The target was the probable chemoreceptor glutamine deamidase CheD from Geobacteraceae: MNIQPASLPHFFLKPGDMAFAEQSCVISTLLGSCVAITMTSRRLGIGAICHALLPACQDRNRCNGCTELFRHVECSVQGMIEAFLVRGVPCSGIEAKLFGGADMFRTDTARDGEYSVGRQNIDKARNTLAAEGIRLVATDVGGTQGRKIIFYPHTGEVFLRRLTSMALAGGMSAARRTRGQVS

The starting design was a 64-residue minibinder: MKSEYNIRYHPAEGGKLTPEELLERAKKLLKKLGIKYESAEVKESDPNDPNPYRYVDVKAIEEE

This is the structural model for those sequences.
Amino acid sequence: MNIQPASLPHFFLKPGDMAFAEQSCVISTLLGSCVAITMTSRRLGIGAICHALLPACQDRNRCNGCTELFRHVECSVQGMIEAFLVRGVPCSGIEAKLFGGADMFRTDTARDGEYSVGRQNIDKARNTLAAEGIRLVATDVGGTQGRKIIFYPHTGEVFLRRLTSMALAGGMSAARRTRGQVS
Amino acid sequence: MKSEYNIRYHPAEGGKLTPEELLERAKKLLKKLGIKYESAEVKESDPNDPNPYRYVDVKAIEEE
């Protein structure tokens, strides 16, 4: 496989957006408690990715003309399925992967489960994909660390980097004073 | 100066490659992308996952 980073267009996926790619490209996004769902048709070499913030829409009465479709896991899955269906790919021809859903503010008193937004997003994604008959073929979810992911829609490949607190701390540069040190 | 960071590689078809083939594919991709690394290891998913899979865990190096 002759993939060169400089030879492929690169797009950044914002929270609440979806991208569907029919050509070779690279799509990246950053995840905290949000989830990304990738969907790929191996047969056609096409793929999609969403970046959802919340598990489900609370205002189902405004679905006609909705501008917040991809903010929600449930609606995002449905919208991506429709995009594949229009292109002749049924749910049985889709491979999905799921990333994100960290609990960025977890403490020793926190408990795992359905209380965190991250956990709610993970659970909704798993349940919605299963209800639609879509194979979920890989996950990297939960924990307390953010993630940067890089998705290749034409192959379905994903590179993932976890963001460590030490790396974030090392990036903070308060004005440094070295004066006043006398031996 | 060098710094270290972790990358996980999730393959296109996680279930069809042997661990050896998966590792070789990952190393070839890392080389083509110009990513330097100290180690690359095939890992198994959490045994509690409903659909088990393999990935490659990479200890990457960044030069300044």

The site lay mostly on the target's β-strands. The binder's first strand paired with target Val158 and Leu160 through backbone hydrogen bonds, its helix lay against target Glu157 and Phe159, and its loops reached target Arg42, Lys97, Arg126 and Thr139. All structures and changes in binding were computed, not measured. Each mutant was made from the best binder so far, the working design, and compared with it.

The first mutation, Tyr53His, changed a loop residue that rested on target Ala138 and Thr139 and hydrogen-bonded to the Thr139 backbone. In this mutant, interaction with the target was predicted to be favoured, and it became the working design. Histidine kept those contacts, while binder Glu13 and Arg25 lost their salt bridges. The smaller ring may have fitted more easily, but the contacts did not explain the gain.

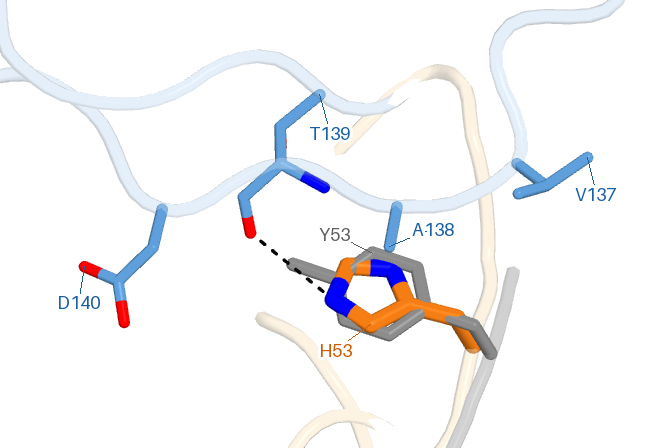
Tyr53His near target Ala138 and Thr139, with the old side chain gray, the new one orange and target residues blue. Dashes in these pictures mark polar contacts in a single prediction; a bond that most other predictions lack is treated as absent in the text.

Next, Tyr9Phe was combined with the reversion His53Tyr. Binder Tyr9, in the first strand, lay against target Glu157 and Phe159 and hydrogen-bonded to Glu157. When both were introduced, the prediction was much looser binding, and neither was kept. The mutant could not be placed reliably on the target, and this pair alone could not show which mutation was responsible.

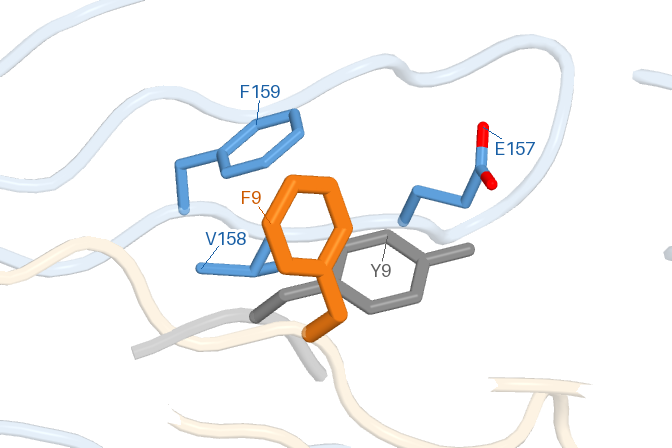
Tyr9Phe overlaid on the earlier pose, beside target Glu157 and Phe159.

Pro11Gln altered the loop just past that strand, where the proline's backbone hydrogen-bonded to target Lys97. The computed verdict: probable severe impairment, so proline stayed. No dependable bound structure emerged. Proline restricts the backbone, and may have held this loop in a shape suited to the target.

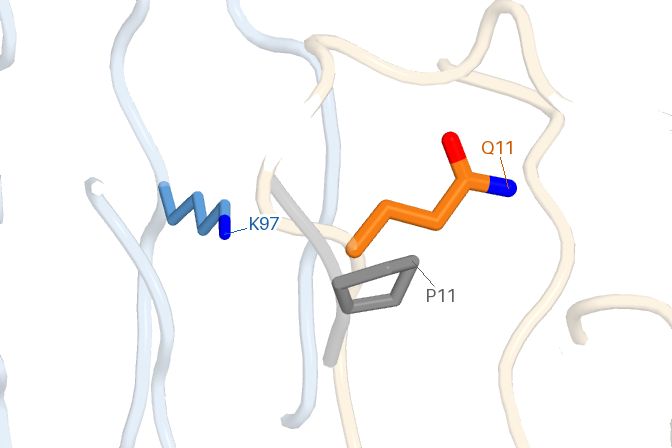
Pro11Gln beside target Lys97.

Tyr9Phe was then tried alone, removing the hydroxyl from the ring next to target Glu157. Due to this mutation, the modelled interaction was badly undermined, and tyrosine was retained. The mutant's position was uncertain, but since phenylalanine preserves the ring, the hydrogen bond to Glu157 was probably the important loss.

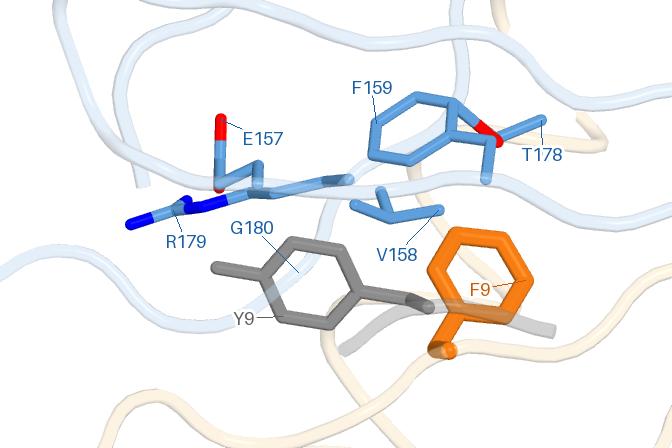
Tyr9Phe with target Glu157, Val158 and Phe159.

Glu13Lys and Asp49Asn replaced two acidic loop residues. Binder Glu13 grazed target Arg42, Glu95 and Lys97, while binder Asp49 formed a salt bridge with target Arg126 and a hydrogen bond with Thr139. In this mutant, interaction was predicted to be strongly disfavoured, and both were dropped. No clear binding mode remained. Shifting charge toward positive near basic target residues may have hurt, though the two effects could not be separated.

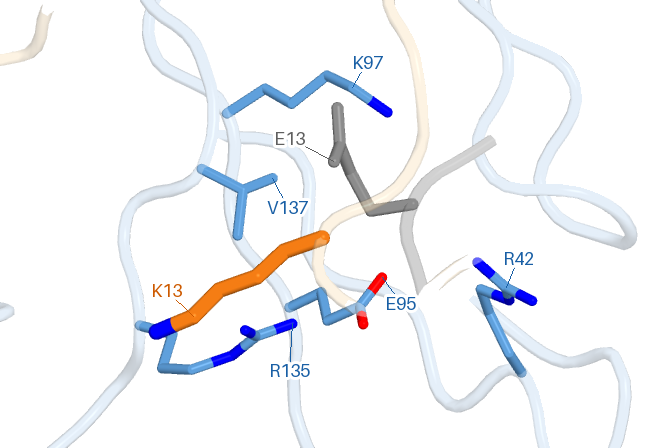
Glu13Lys overlaid on the earlier pose, near target Arg42, Glu95 and Lys97.

Arg8Lys changed a strand residue that paired with the backbone of target Leu160 and formed a salt bridge with Asp140, close to the like-charged Arg162. With lysine introduced, far looser binding was expected, so arginine stayed. The complex could not be modelled with confidence. Charge alone was apparently insufficient, perhaps because lysine lacks arginine's reach and its broad hydrogen-bonding group.

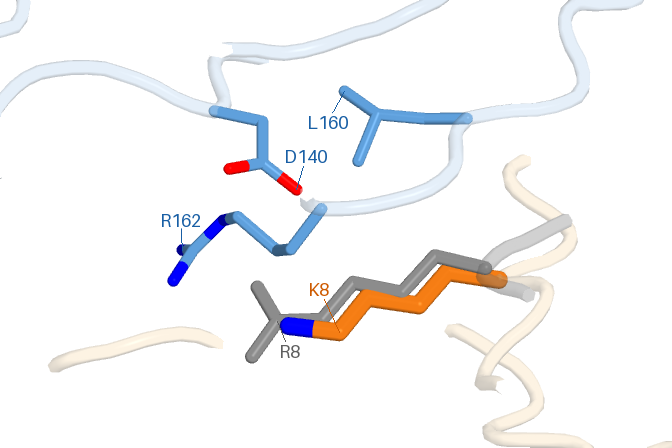
Arg8Lys overlaid on the earlier pose, with target Asp140, Leu160 and Arg162.

Asp57Asn neutralised a residue in the binder's third strand that had no lasting contact with the target. Its predicted effect: probable major impairment, and it was discarded. The mutant had no trustworthy placement, and the interface contacts offered no explanation.

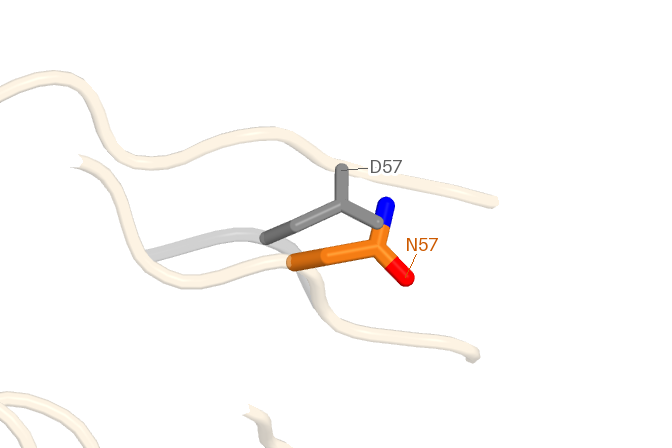
Asp57Asn overlaid on the earlier pose, with no target residue close enough to draw.

Asn51Tyr replaced a loop residue that touched target Leu136 and hydrogen-bonded both to its backbone and to target Arg126. Owing to this change, the computed interaction was undermined, so asparagine remained. Tyrosine still touched Leu136 but made neither hydrogen bond, suggesting that a compact amide, able to donate and accept, suited this spot better.

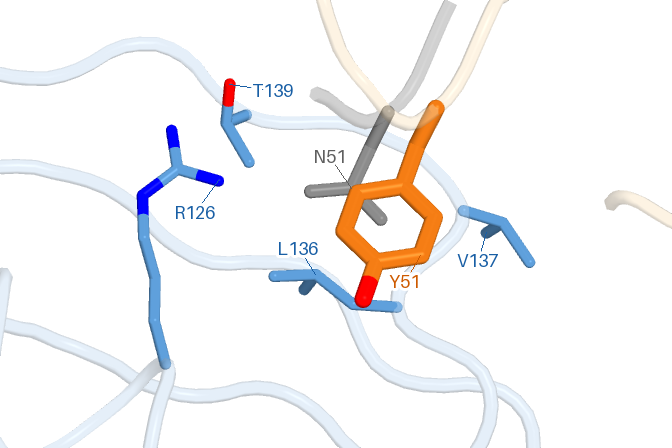
Asn51Tyr near target Arg126 and Leu136.

Ala12Gly removed a methyl group from a loop residue that brushed target Arg42, Thr155 and Glu157. With glycine there, interaction was predicted to be strongly favoured, and this became the working design. Its light contacts now extended to target Glu95, Lys97 and Gly156. Glycine's small size and backbone freedom may have let the loop settle closer.

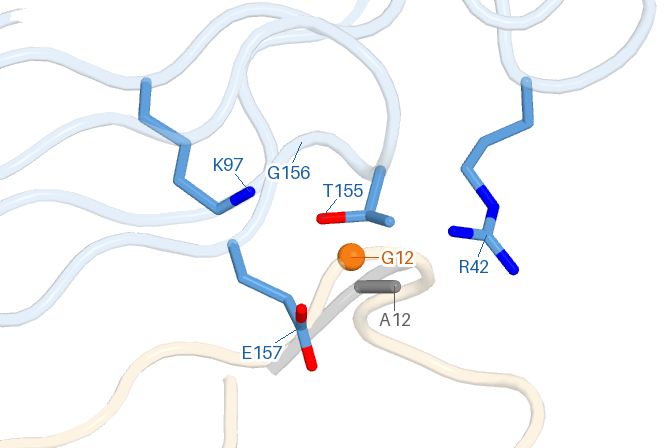
Ala12Gly among target Arg42, Lys97, Thr155, Gly156 and Glu157.

Arg25Leu changed a helix residue in only glancing contact with target Glu157. Once leucine was introduced, the prediction was much looser binding, and it was rejected. Leucine made no persistent contact, and the binder shifted on the target. A positive charge near Glu157 may have helped to orient the helix.

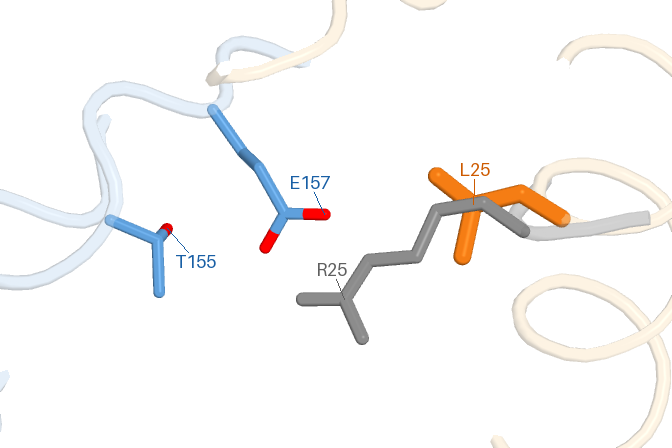
Arg25Leu near target Thr155 and Glu157.

Arg8Pro and Arg25Glu together replaced the binder arginines facing target Asp140 and Glu157, respectively. The modelled result: probable severe impairment, so neither was carried forward. No reliable arrangement was found, and either mutation could have been responsible. Proline lacks both the charge for the salt bridge and the backbone NH used in strand pairing, while glutamate could repel Glu157.

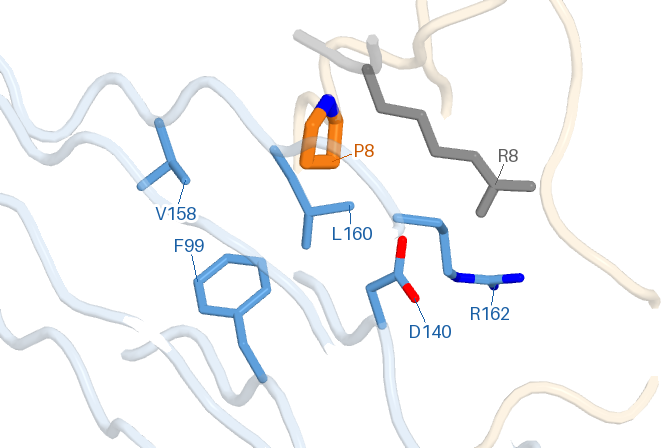
Arg8Pro overlaid on the earlier pose, near target Asp140, Leu160 and Arg162.

His10Tyr enlarged a strand residue that lay against target Lys97 and Phe99 and paired with the Val158 backbone. Due to this mutation, the predicted interaction was reinforced, and tyrosine joined the working design. It kept those contacts, reached target Ala138, Asp140 and Leu160, and hydrogen-bonded to Asp140. The longer side chain probably covered the sheet more fully while bringing a hydroxyl to a polar partner.

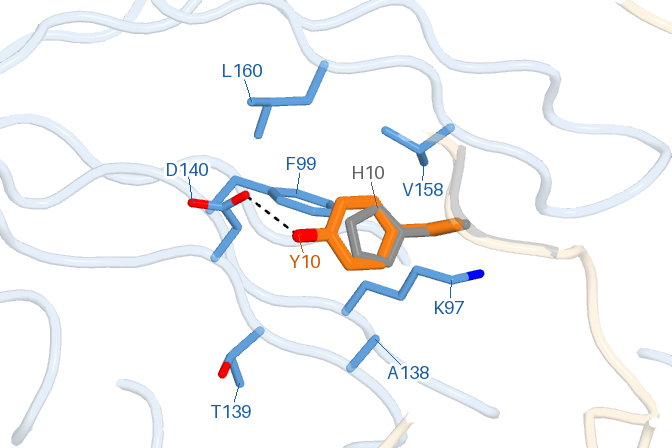
His10Tyr among target Lys97, Phe99, Ala138, Asp140 and Leu160.

Tyr5Gln came with His53Trp. Binder Tyr5, in the first strand, leaned on target Arg161, and His53 still met target Ala138 and Thr139. In this mutant, interaction was expected to be disfavoured, and both were set aside. The new residues kept that packing, but tryptophan lost the hydrogen bond to the Thr139 backbone. Binder Asp49 also lost its bond to Thr139, and binder Pro50 and Asn51 lost contacts with target Arg126. The bulky indole may have disturbed the loop, although Tyr5Gln could have contributed.

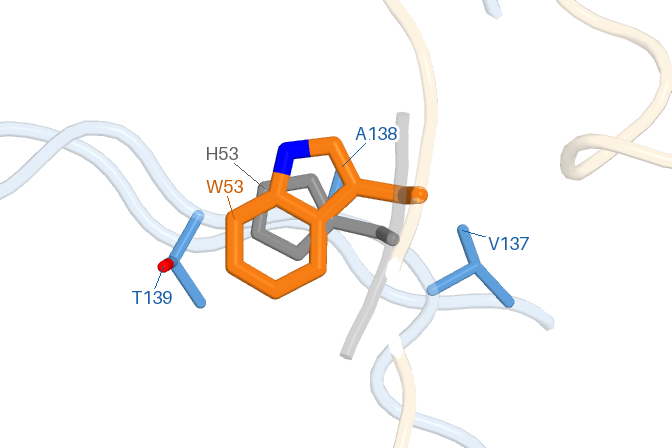
His53Trp beside target Val137, Ala138 and Thr139.

Ile7Leu was paired with Glu13Val. Binder Ile7, in the first strand, sat on target Phe159, and Glu13 had by now regained its salt bridge with target Arg42. When both were introduced, tighter binding was predicted, and both entered the working design. Leucine stayed on Phe159, while valine nestled against target Thr40, Arg42 and Glu95 and made a backbone hydrogen bond with Thr155. Binder Leu29 also gained contact with target Glu157. Closer loop packing may have outweighed the salt bridge, but neither mutation was tested alone.

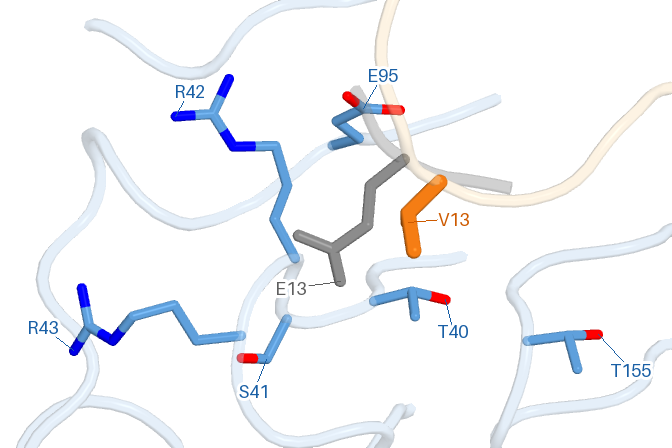
Glu13Val among target Thr40, Arg42, Glu95 and Thr155.

Leu30Ile changed the branching of a helix residue touching target Phe159. The computed verdict: probably a wash, so leucine stayed. Isoleucine met the same ring, suggesting that either hydrophobic shape served.

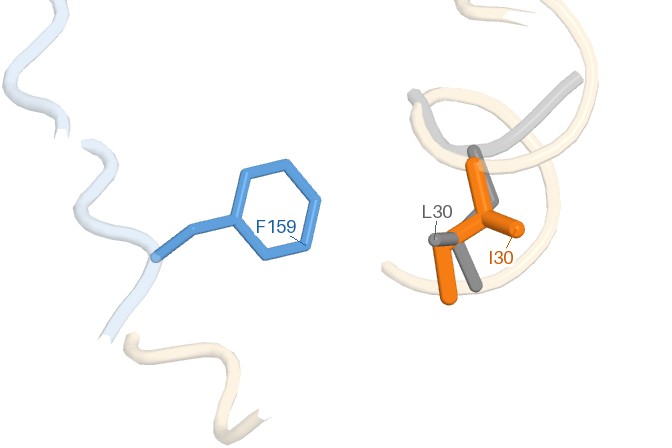
Leu30Ile beside target Phe159.

Val13Ala trimmed the side chain against target Thr40, Arg42 and Glu95, while Leu29Glu put a charge on a helix residue covering target Tyr152, Glu157 and Phe159. With these mutations, the modelled interaction was essentially undisturbed, and the working design stood. Alanine lost its packing against Glu95 but kept the Thr155 bond, and the backbone of binder Gly14 gained a hydrogen bond to Glu95. Glutamate touched only the like-charged Glu157. Gains and losses may have cancelled, or both positions may have been tolerant.

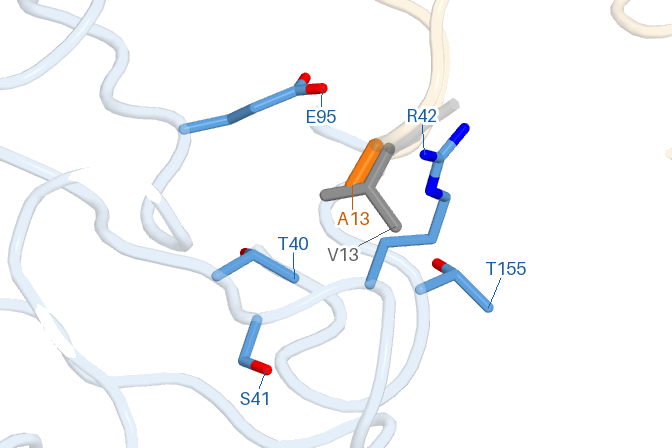
Val13Ala near target Thr40, Arg42, Glu95 and Thr155.

Leu7Trp enlarged the strand residue resting on target Phe159. In this mutant, interaction was predicted to be disfavoured, so leucine was kept. Tryptophan additionally reached target Ile150, Leu160 and Arg161, and binder Arg25 regained its salt bridge with target Glu157. However, binder Tyr5 left target Arg161, binder Pro50 left target Arg126, and binder His53 lost its bond to the Thr139 backbone. The large ring probably gained local contacts at the expense of the wider fit.

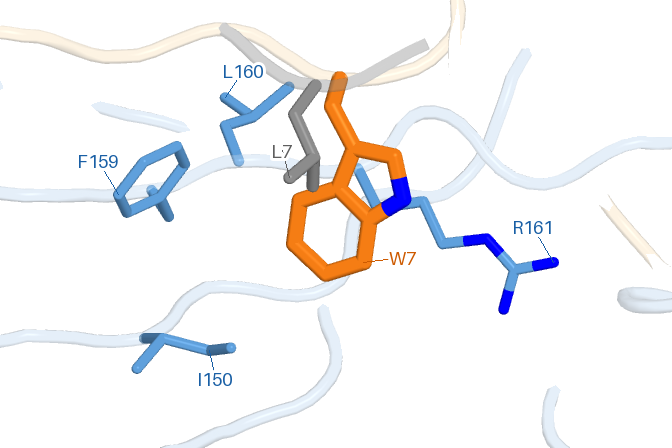
Leu7Trp among target Ile150, Phe159, Leu160 and Arg161.

The best design overall, predicted to bind far better than the start, carried Ile7Leu, His10Tyr, Ala12Gly, Glu13Val and Tyr53His: MKSEYNLRYYPGVGGKLTPEELLERAKKLLKKLGIKYESAEVKESDPNDPNPHRYVDVKAIEEE

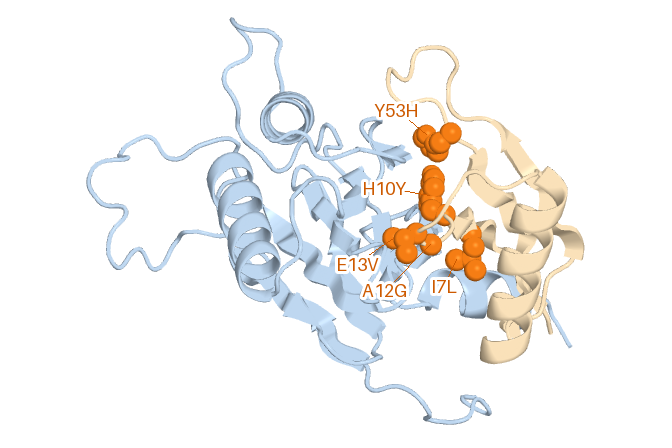
The final complex, with the target pale blue, the binder pale orange and side chains that differ from the start as orange spheres.

For this target, the predictions favoured a binder strand paired with target Val158 and Leu160, carrying Arg8 and Tyr10 toward target Asp140 and the Tyr9 hydroxyl toward target Glu157. Around target Phe159, they favoured medium-sized aliphatic side chains at binder positions 7 and 30, with arginine retained at 25 near target Glu157. The loop after the strand did best with proline at 11, glycine at 12 and, less certainly, a small nonpolar residue at 13. In the other contacting loop, compact polar residues, Asp49, Asn51 and His53, supplied hydrogen bonds to target Arg126, Leu136 and Thr139.

The predictions argued against tryptophan at binder position 7, tyrosine at 51 and probably rings larger than histidine at 53, and against making positions 13 and 49 more positive together. They also warned against assuming that conservative mutations were safe, since Arg8Lys, Tyr9Phe and even Asp57Asn, away from the interface, each carried a large predicted cost.